Nanobody mutants against a DUF2778 domain-containing protein

The target is a DUF2778 domain-containing protein from Cyanobacteriota: MPLTASSDLIYGSLKLVYRDGQYIDYIATSGCQQWQQPGDEWARGKGPIPAGFDYRIPTTPYWLPTRGIEGFFFHITPDPVSSLGDTRSELGIHFDANAPGSAGCIVLKNFSGWQRFCDRMEAIAKSGIKSIPLSVNYH

The starting nanobody binder, numbered sequentially like the target, is: EVQLVESGGGLVQAGGSLRLFCAASGFPISSYATAWLRQAPGKRREWVALISLDGSTQYADSVKDRFTISRDNAKNTVSLQMNSLKPEDTAIYFCARFTYSGRVLWGQGTQVTVSS

All structures and outcomes here come from computation, and none from an assay.

Does the binder mutant L53G, D54N, F98V improve predicted binding over the starting design, the first reference? D54 rests on target T60, while L53 grazes target A125 and K126, and F98 target W63 and E122. No, it is a large regression, with no reliable pose. Shrinking two hydrophobic side chains may remove support for the binding loops.

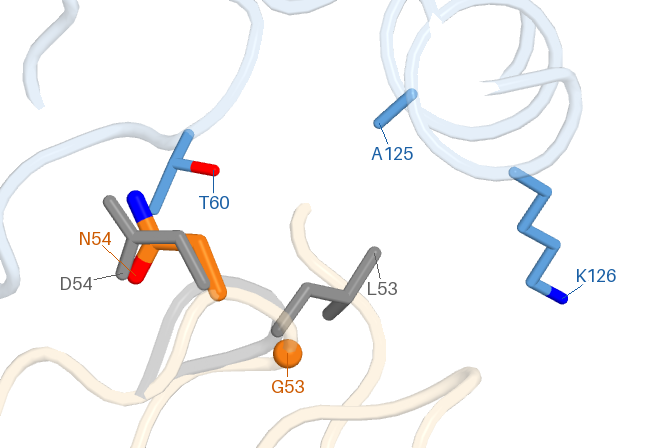
D54N and L53G overlaid on the earlier pose by target T60, A125 and K126, with old side chains gray, new ones orange and target residues blue. In every panel, a dashed line is a polar contact in that particular model; some don't hold up in repeat predictions, and the text doesn't count them.

Is L50W, Y100T, S101G likely to gain or lose affinity? L50 lies against target W63, and S101 touches target Q115 and hydrogen-bonds to D119. Y100 nestles among target T59, P61, F74, C118, M121 and E122, hydrogen-bonding to the T59 backbone and, through its own backbone, to E122. It is likely to lose heavily, and its placement becomes uncertain. Threonine probably cannot fill the ring's largely hydrophobic pocket, though the other mutations may contribute.

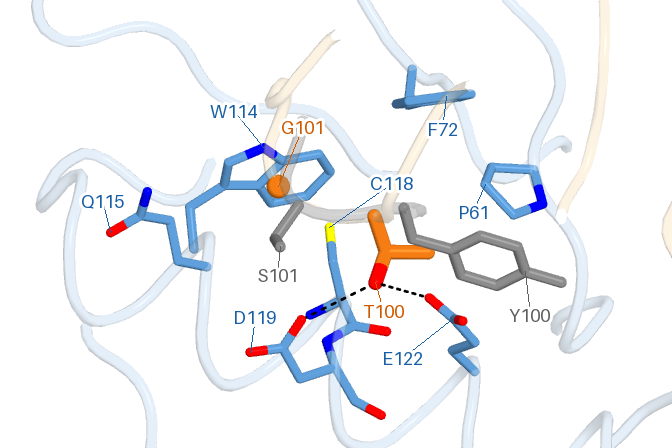
Y100T and S101G near target P61, Q115, D119 and E122.

After Y32E, S101F and R103K, is the binder predicted to attach better? Y32 brushes target E122 and K126, while S101 hydrogen-bonds to target D119 and R103 forms a salt bridge with it. No, it attaches far less well in the model, without a dependable pose. Phenylalanine cannot replace the serine's hydrogen bond, and the new glutamate may repel target E122.

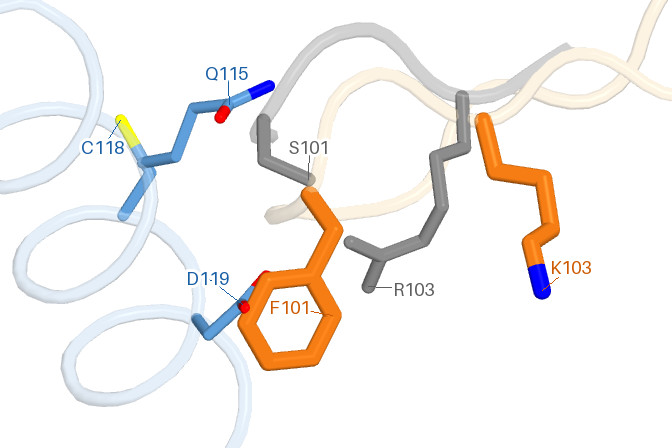
S101F and R103K overlaid on the earlier pose by target Q115, C118 and D119.

Is S31M, A33F, Y100F a predicted gain or loss for binding? S31 skims target E122 and K126, A33 has no lasting contact, and Y100 fills its pocket. Seemingly a gain, and this mutant becomes the reference. M31 lies along target K126 and hydrogen-bonds to it through the backbone, while F33 reaches target T60, P61 and F72. F100 keeps most of the pocket but gives up the bond to target T59, and binder D54 leaves target T60. Added hydrophobic contact may outweigh these losses, though no mutation can be credited alone.

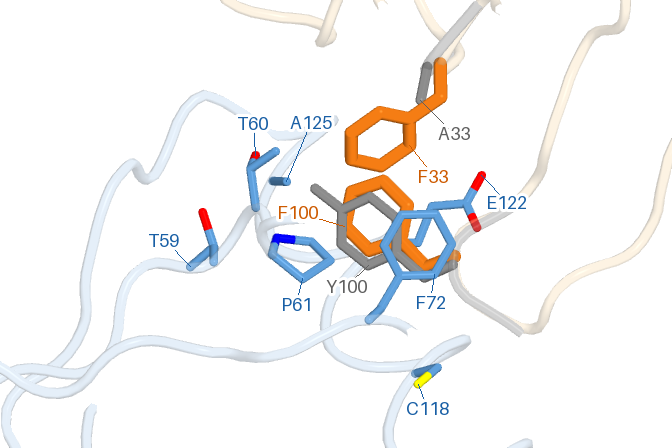
Y100F and A33F among target T59, T60, P61, F72 and E122.

Does Y32N, L50E, L53V improve predicted binding? L50 meets target W63, Y32 lightly touches target E122 and K126, and L53 grazes that lysine. No, it is a steep regression, and no convincing complex forms. Burying a charged glutamate against the tryptophan is a plausible cost.

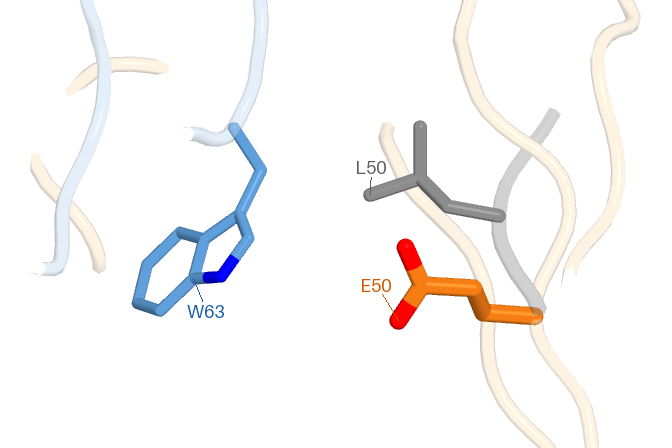
L50E beside target W63.

Is Y32N, F100N, S101L likely to gain or lose affinity? Y32 skims target E122 and K126, F100 occupies the pocket by target P61 and M121, and S101 bonds to target D119. A large loss is likely, with the pose unresolved. The mutations seem to invert what the surface needs, putting a polar group in the hydrophobic pocket and a hydrophobic one beside an acid.

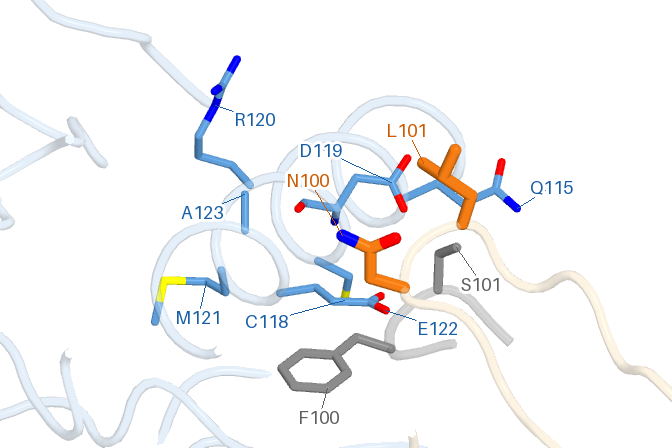
F100N and S101L overlaid on the earlier pose by target Q115, D119, M121 and E122.

With F33H, L53I and S101G, is attachment predicted to be better? F33 covers target T60, P61 and F72, L53 brushes target K126, and S101 engages target Q115 and D119. No, the model has it attaching less well. H33 keeps only target F72, I53 settles against target K126, and G101 makes backbone hydrogen bonds to target W114 and Q115. These and other new contacts apparently fail to offset the lost packing and the lost bond to D119.

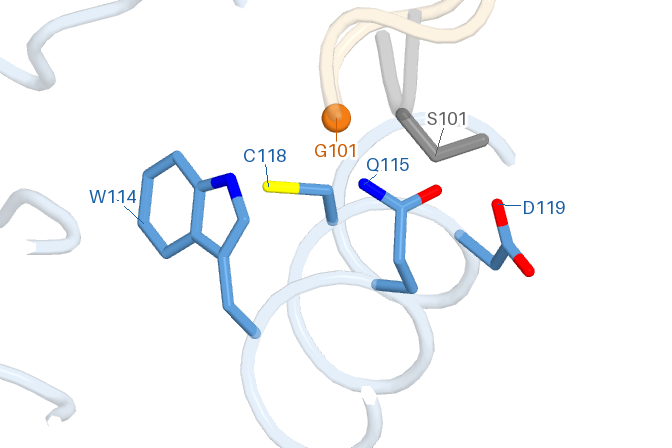
S101G near target W114, Q115 and D119.

Is L53S, S101K, R103A a gain or a loss in predicted binding? L53 grazes target K126, and both S101 and R103 hold target D119. Seemingly a loss. K101 takes over the salt bridge, but S53 and A103 make no lasting contact, and binder M31 loses its hydrogen bond to target K126. A lone lysine may be a poor substitute for serine and arginine together.

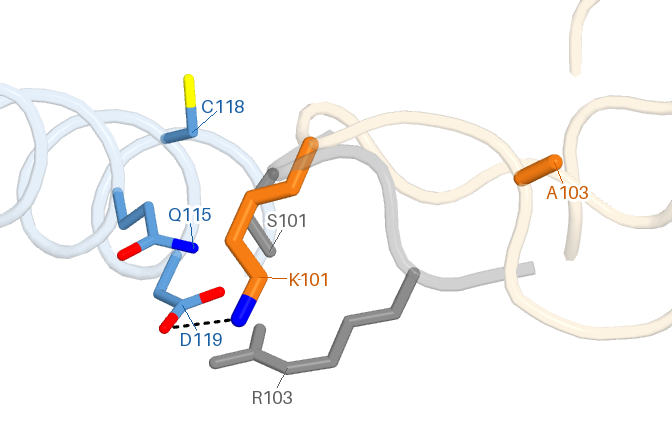
S101K and R103A by target Q115, C118 and D119.

Does F33L, L53V, F100W represent a predicted improvement? F33 lies over target T60, P61 and F72, L53 skims target K126, and F100 sits in the pocket. No, it is a severe regression. L33 meets target W63 and F72, and V53 target T60. W100 loses target C118 and the backbone bond to E122, while binder W47 comes away from target W63 and P65. The bulkier ring may shift the whole nanobody.

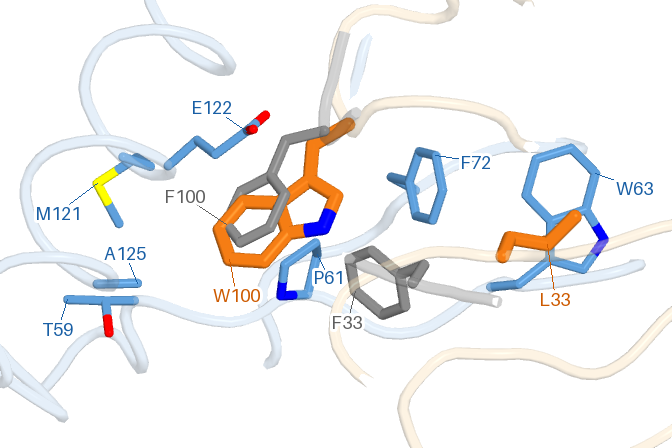
F100W and F33L among target P61, W63, F72, M121 and E122.

Is affinity likely to rise or fall with Y32G, S52E and S101Y? Y32 brushes target E122 and K126, S52 brushes target T60, and S101 bonds to target D119. It is likely to fall sharply, and no trustworthy pose emerges. Tyrosine may crowd the serine's site, and glycine may loosen CDR1.

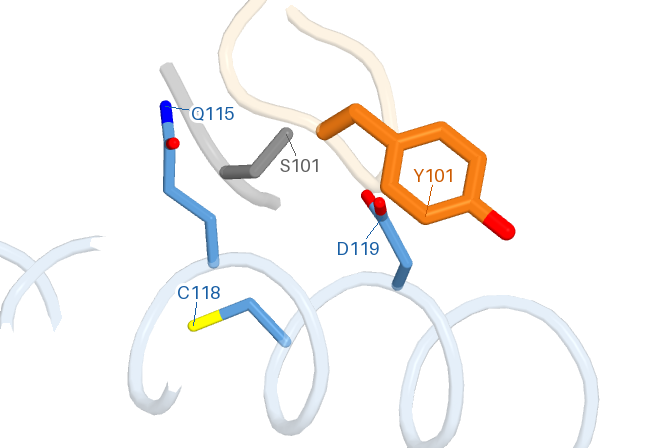
S101Y overlaid on the earlier pose by target Q115, C118 and D119.

After F33P, L50V and R103H, does the modelled binder attach better? F33 contacts target T60, P61 and F72, L50 target W63, and R103 target D119. No, it attaches far less well in the prediction, which cannot place it reliably. Proline may distort the backbone, valine has less reach, and mostly uncharged histidine is a weak partner for aspartate.

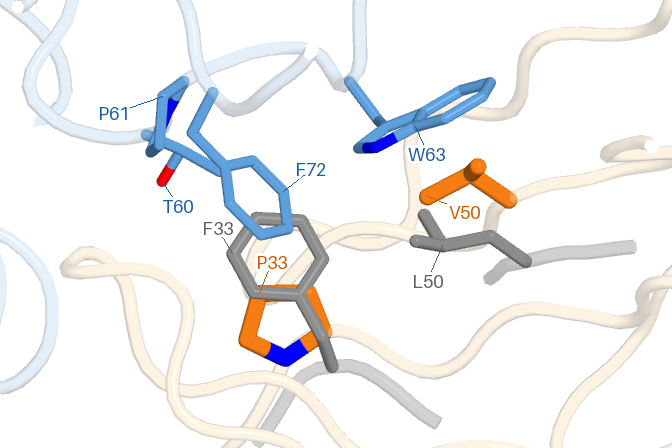
F33P and L50V near target T60, P61, W63 and F72.

Is M31D, Q58M, R103Y a predicted gain or loss? M31 holds target K126, R103 pairs with target D119, and Q58 lies against target Y62 and W63, hydrogen-bonding to the latter's backbone. Seemingly a large loss. D31 still touches target K126 and M58 meets target W63 and P65, but neither keeps its hydrogen bond, and Y103 finds no stable partner. Losing these bonds along with the salt bridge probably explains the drop.

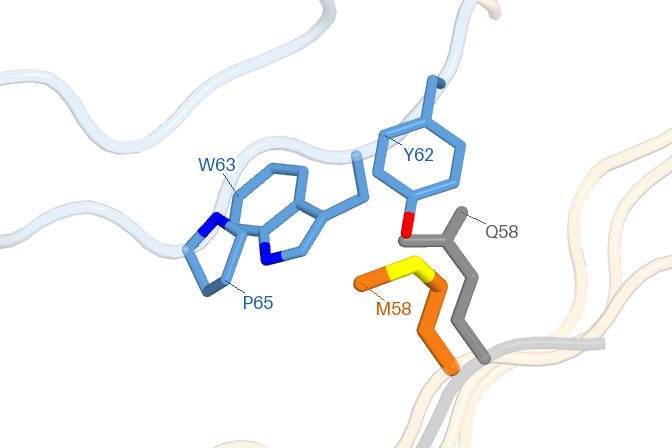
Q58M beside target Y62, W63 and P65.

Does Y32Q, F33Y, F100R improve computed binding? Y32 grazes target E122 and K126, F33 covers target T60, P61 and F72, and F100 fills the adjoining pocket. No, it is a major regression, lacking a credible pose. Even with target E122 nearby, arginine probably suits this hydrophobic pocket poorly.

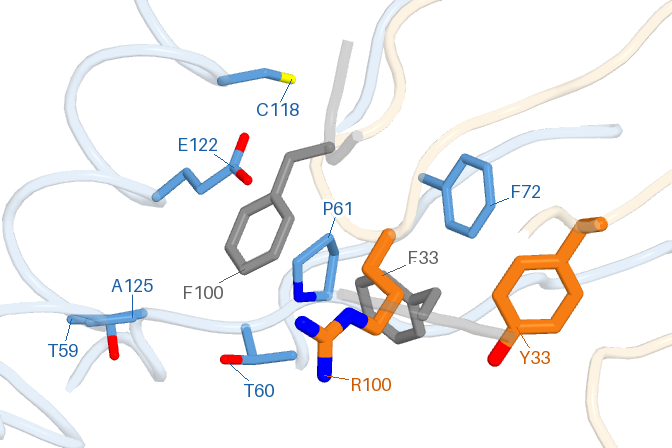
F100R and F33Y among target T60, P61, F72 and E122.

Is S52D, L53F, F100L likely to gain or lose affinity? S52 and L53 lightly touch target T60 and K126 respectively, and F100 is enclosed by residues including target P61, C118 and M121. It is likely to lose a great deal, and the docking is uncertain. Leucine is hydrophobic but may lack the flat shape the pocket needs, although the CDR2 mutations could also be responsible.

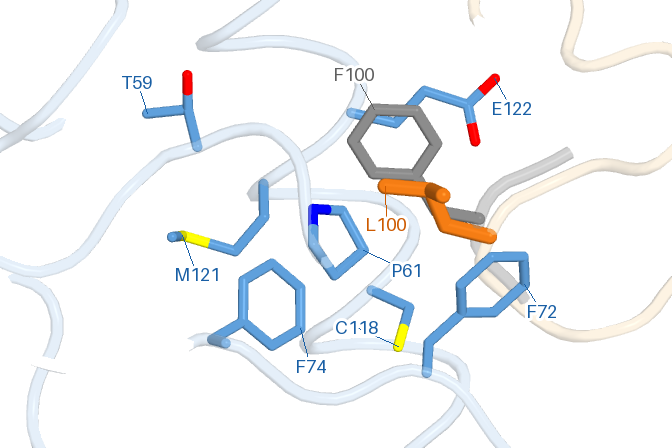
F100L among target P61, F74, C118 and M121.

With S52N, L53W and G102L, is better attachment expected? S52 skims target T60, L53 skims target K126, and G102 has no persistent contact. No, weaker attachment is predicted. N52 grazes target P61, W53 rests on target A125 and K126, and L102 reaches target W63 and F72. The interface gains contacts, so they do not explain the decline.

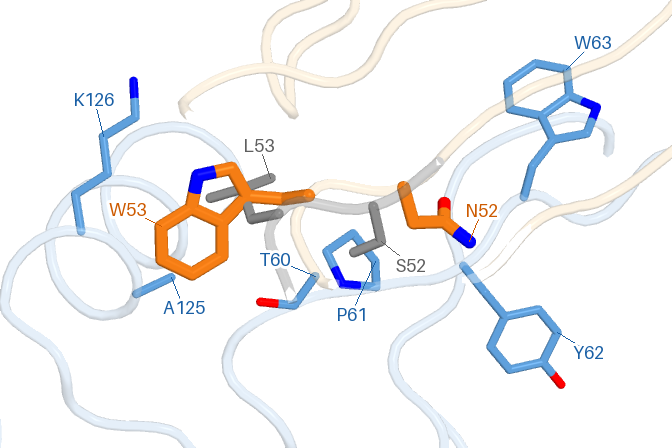
L53W and S52N near target T60, P61, A125 and K126.

Is M31Q, Q58Y, T99Y a gain or a loss for modelled binding? M31 holds target K126, Q58 engages target Y62 and W63, and T99 brushes target F72 and E122. Seemingly neither, so the reference stays. Q31 keeps the backbone bond, Y58 touches target W63 without a hydrogen bond, and Y99 remains peripheral. Binder S101 loses its bond to target D119, but new packing of binder F98 against target W63 and F72 may compensate.

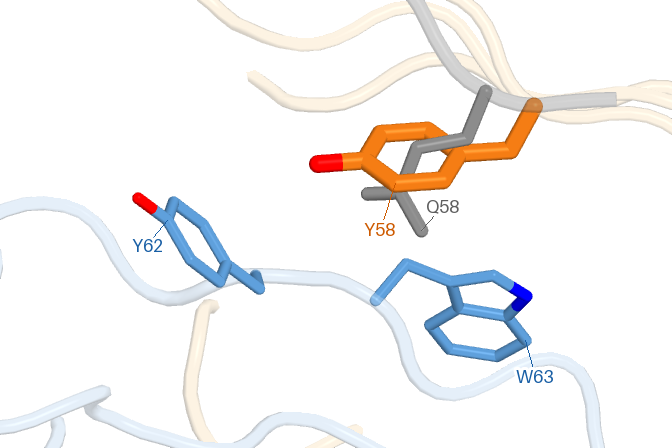
Q58Y beside target Y62 and W63.

Does P28T, M31D, V104F improve predicted binding? Of the old residues, only M31 has a lasting contact, with target K126. No, it is a regression. D31 keeps the backbone bond but no longer lies along the lysine and forms no salt bridge, while T28 and F104 stay off the target. Since glutamine also gave up that packing in a neutral mutant, the contacts leave the cause unclear.

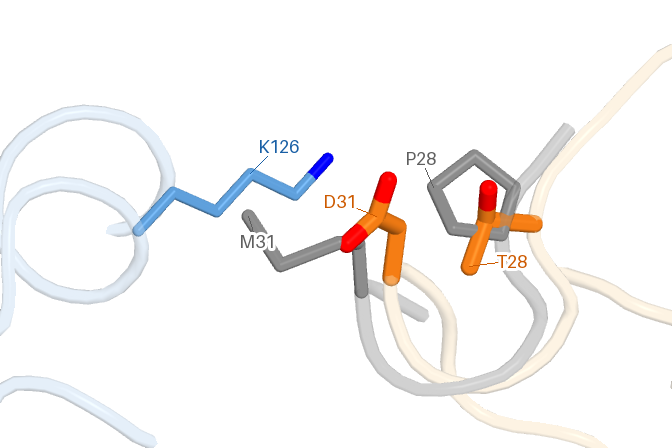
M31D and P28T with target K126.

Is F33L, F100Y, G102L likely to gain or lose affinity? F33 covers target T60, P61 and F72, F100 occupies the pocket, and G102 has no stable partner. It is likely to gain, and becomes the reference. L33 keeps only target F72, Y100 regains target F74 and the hydrogen bond to the T59 backbone, and L102 lies against target W63 and F72. Binder D54 returns to target T60, now with a hydrogen bond. F33L and G102L each appeared in a losing mutant too, so the benefit probably depends on the combination.

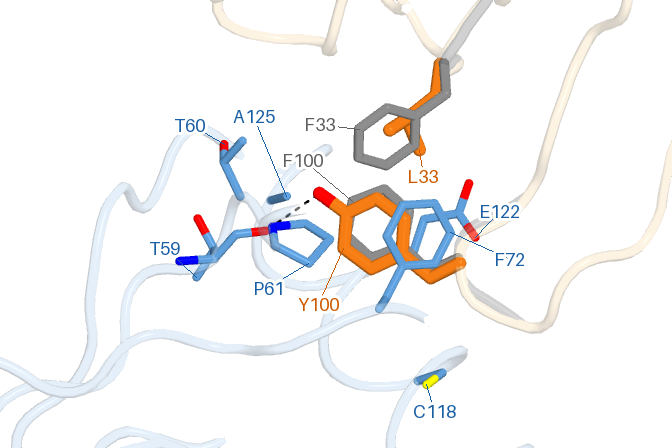
F100Y and F33L among target T59, T60, P61, F72 and E122.

This last reference is the best design overall, carrying S31M, A33L and G102L relative to the start. It is predicted to bind far better than the start, with moderate confidence in its interface: EVQLVESGGGLVQAGGSLRLFCAASGFPISMYLTAWLRQAPGKRREWVALISLDGSTQYADSVKDRFTISRDNAKNTVSLQMNSLKPEDTAIYFCARFTYSLRVLWGQGTQVTVSS

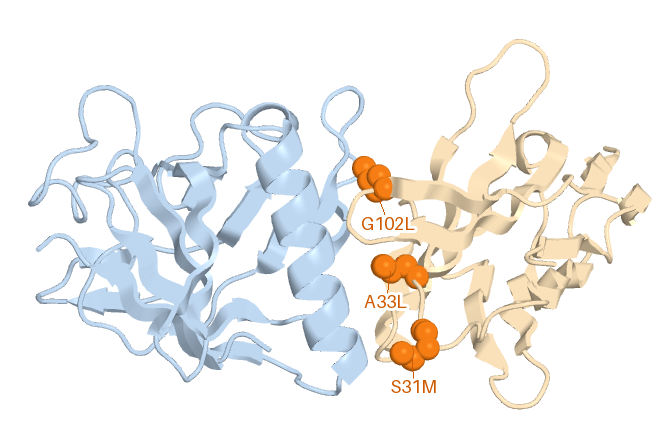
The final complex, with the target pale blue, the binder pale orange and side chains that differ from the start as orange spheres.

What does this target want from a binder? Because every mutant combines mutations, the preferences are inferences. The predictions favor tyrosine or phenylalanine at binder position 100, in the pocket lined by target P61, C118, M121 and E122, where tyrosine also bonds to the T59 backbone. They favor hydrophobic cover for target W63 and F72, supplied by binder W47, L50, L33 and L102. Around this core, they favor small, polar S101 and positive R103 facing target D119, with D54 at target T60 and M31 and L53 along target K126. Binder Q58 bonds to the backbone of target W63, though a mutant with tyrosine there holds level.

The predictions discourage nonaromatic residues or tryptophan at binder position 100, bulky residues at 101, a charge at 50, and replacing R103. Every mutant altering binder Y32 also fares badly, despite that residue's light contact with the target.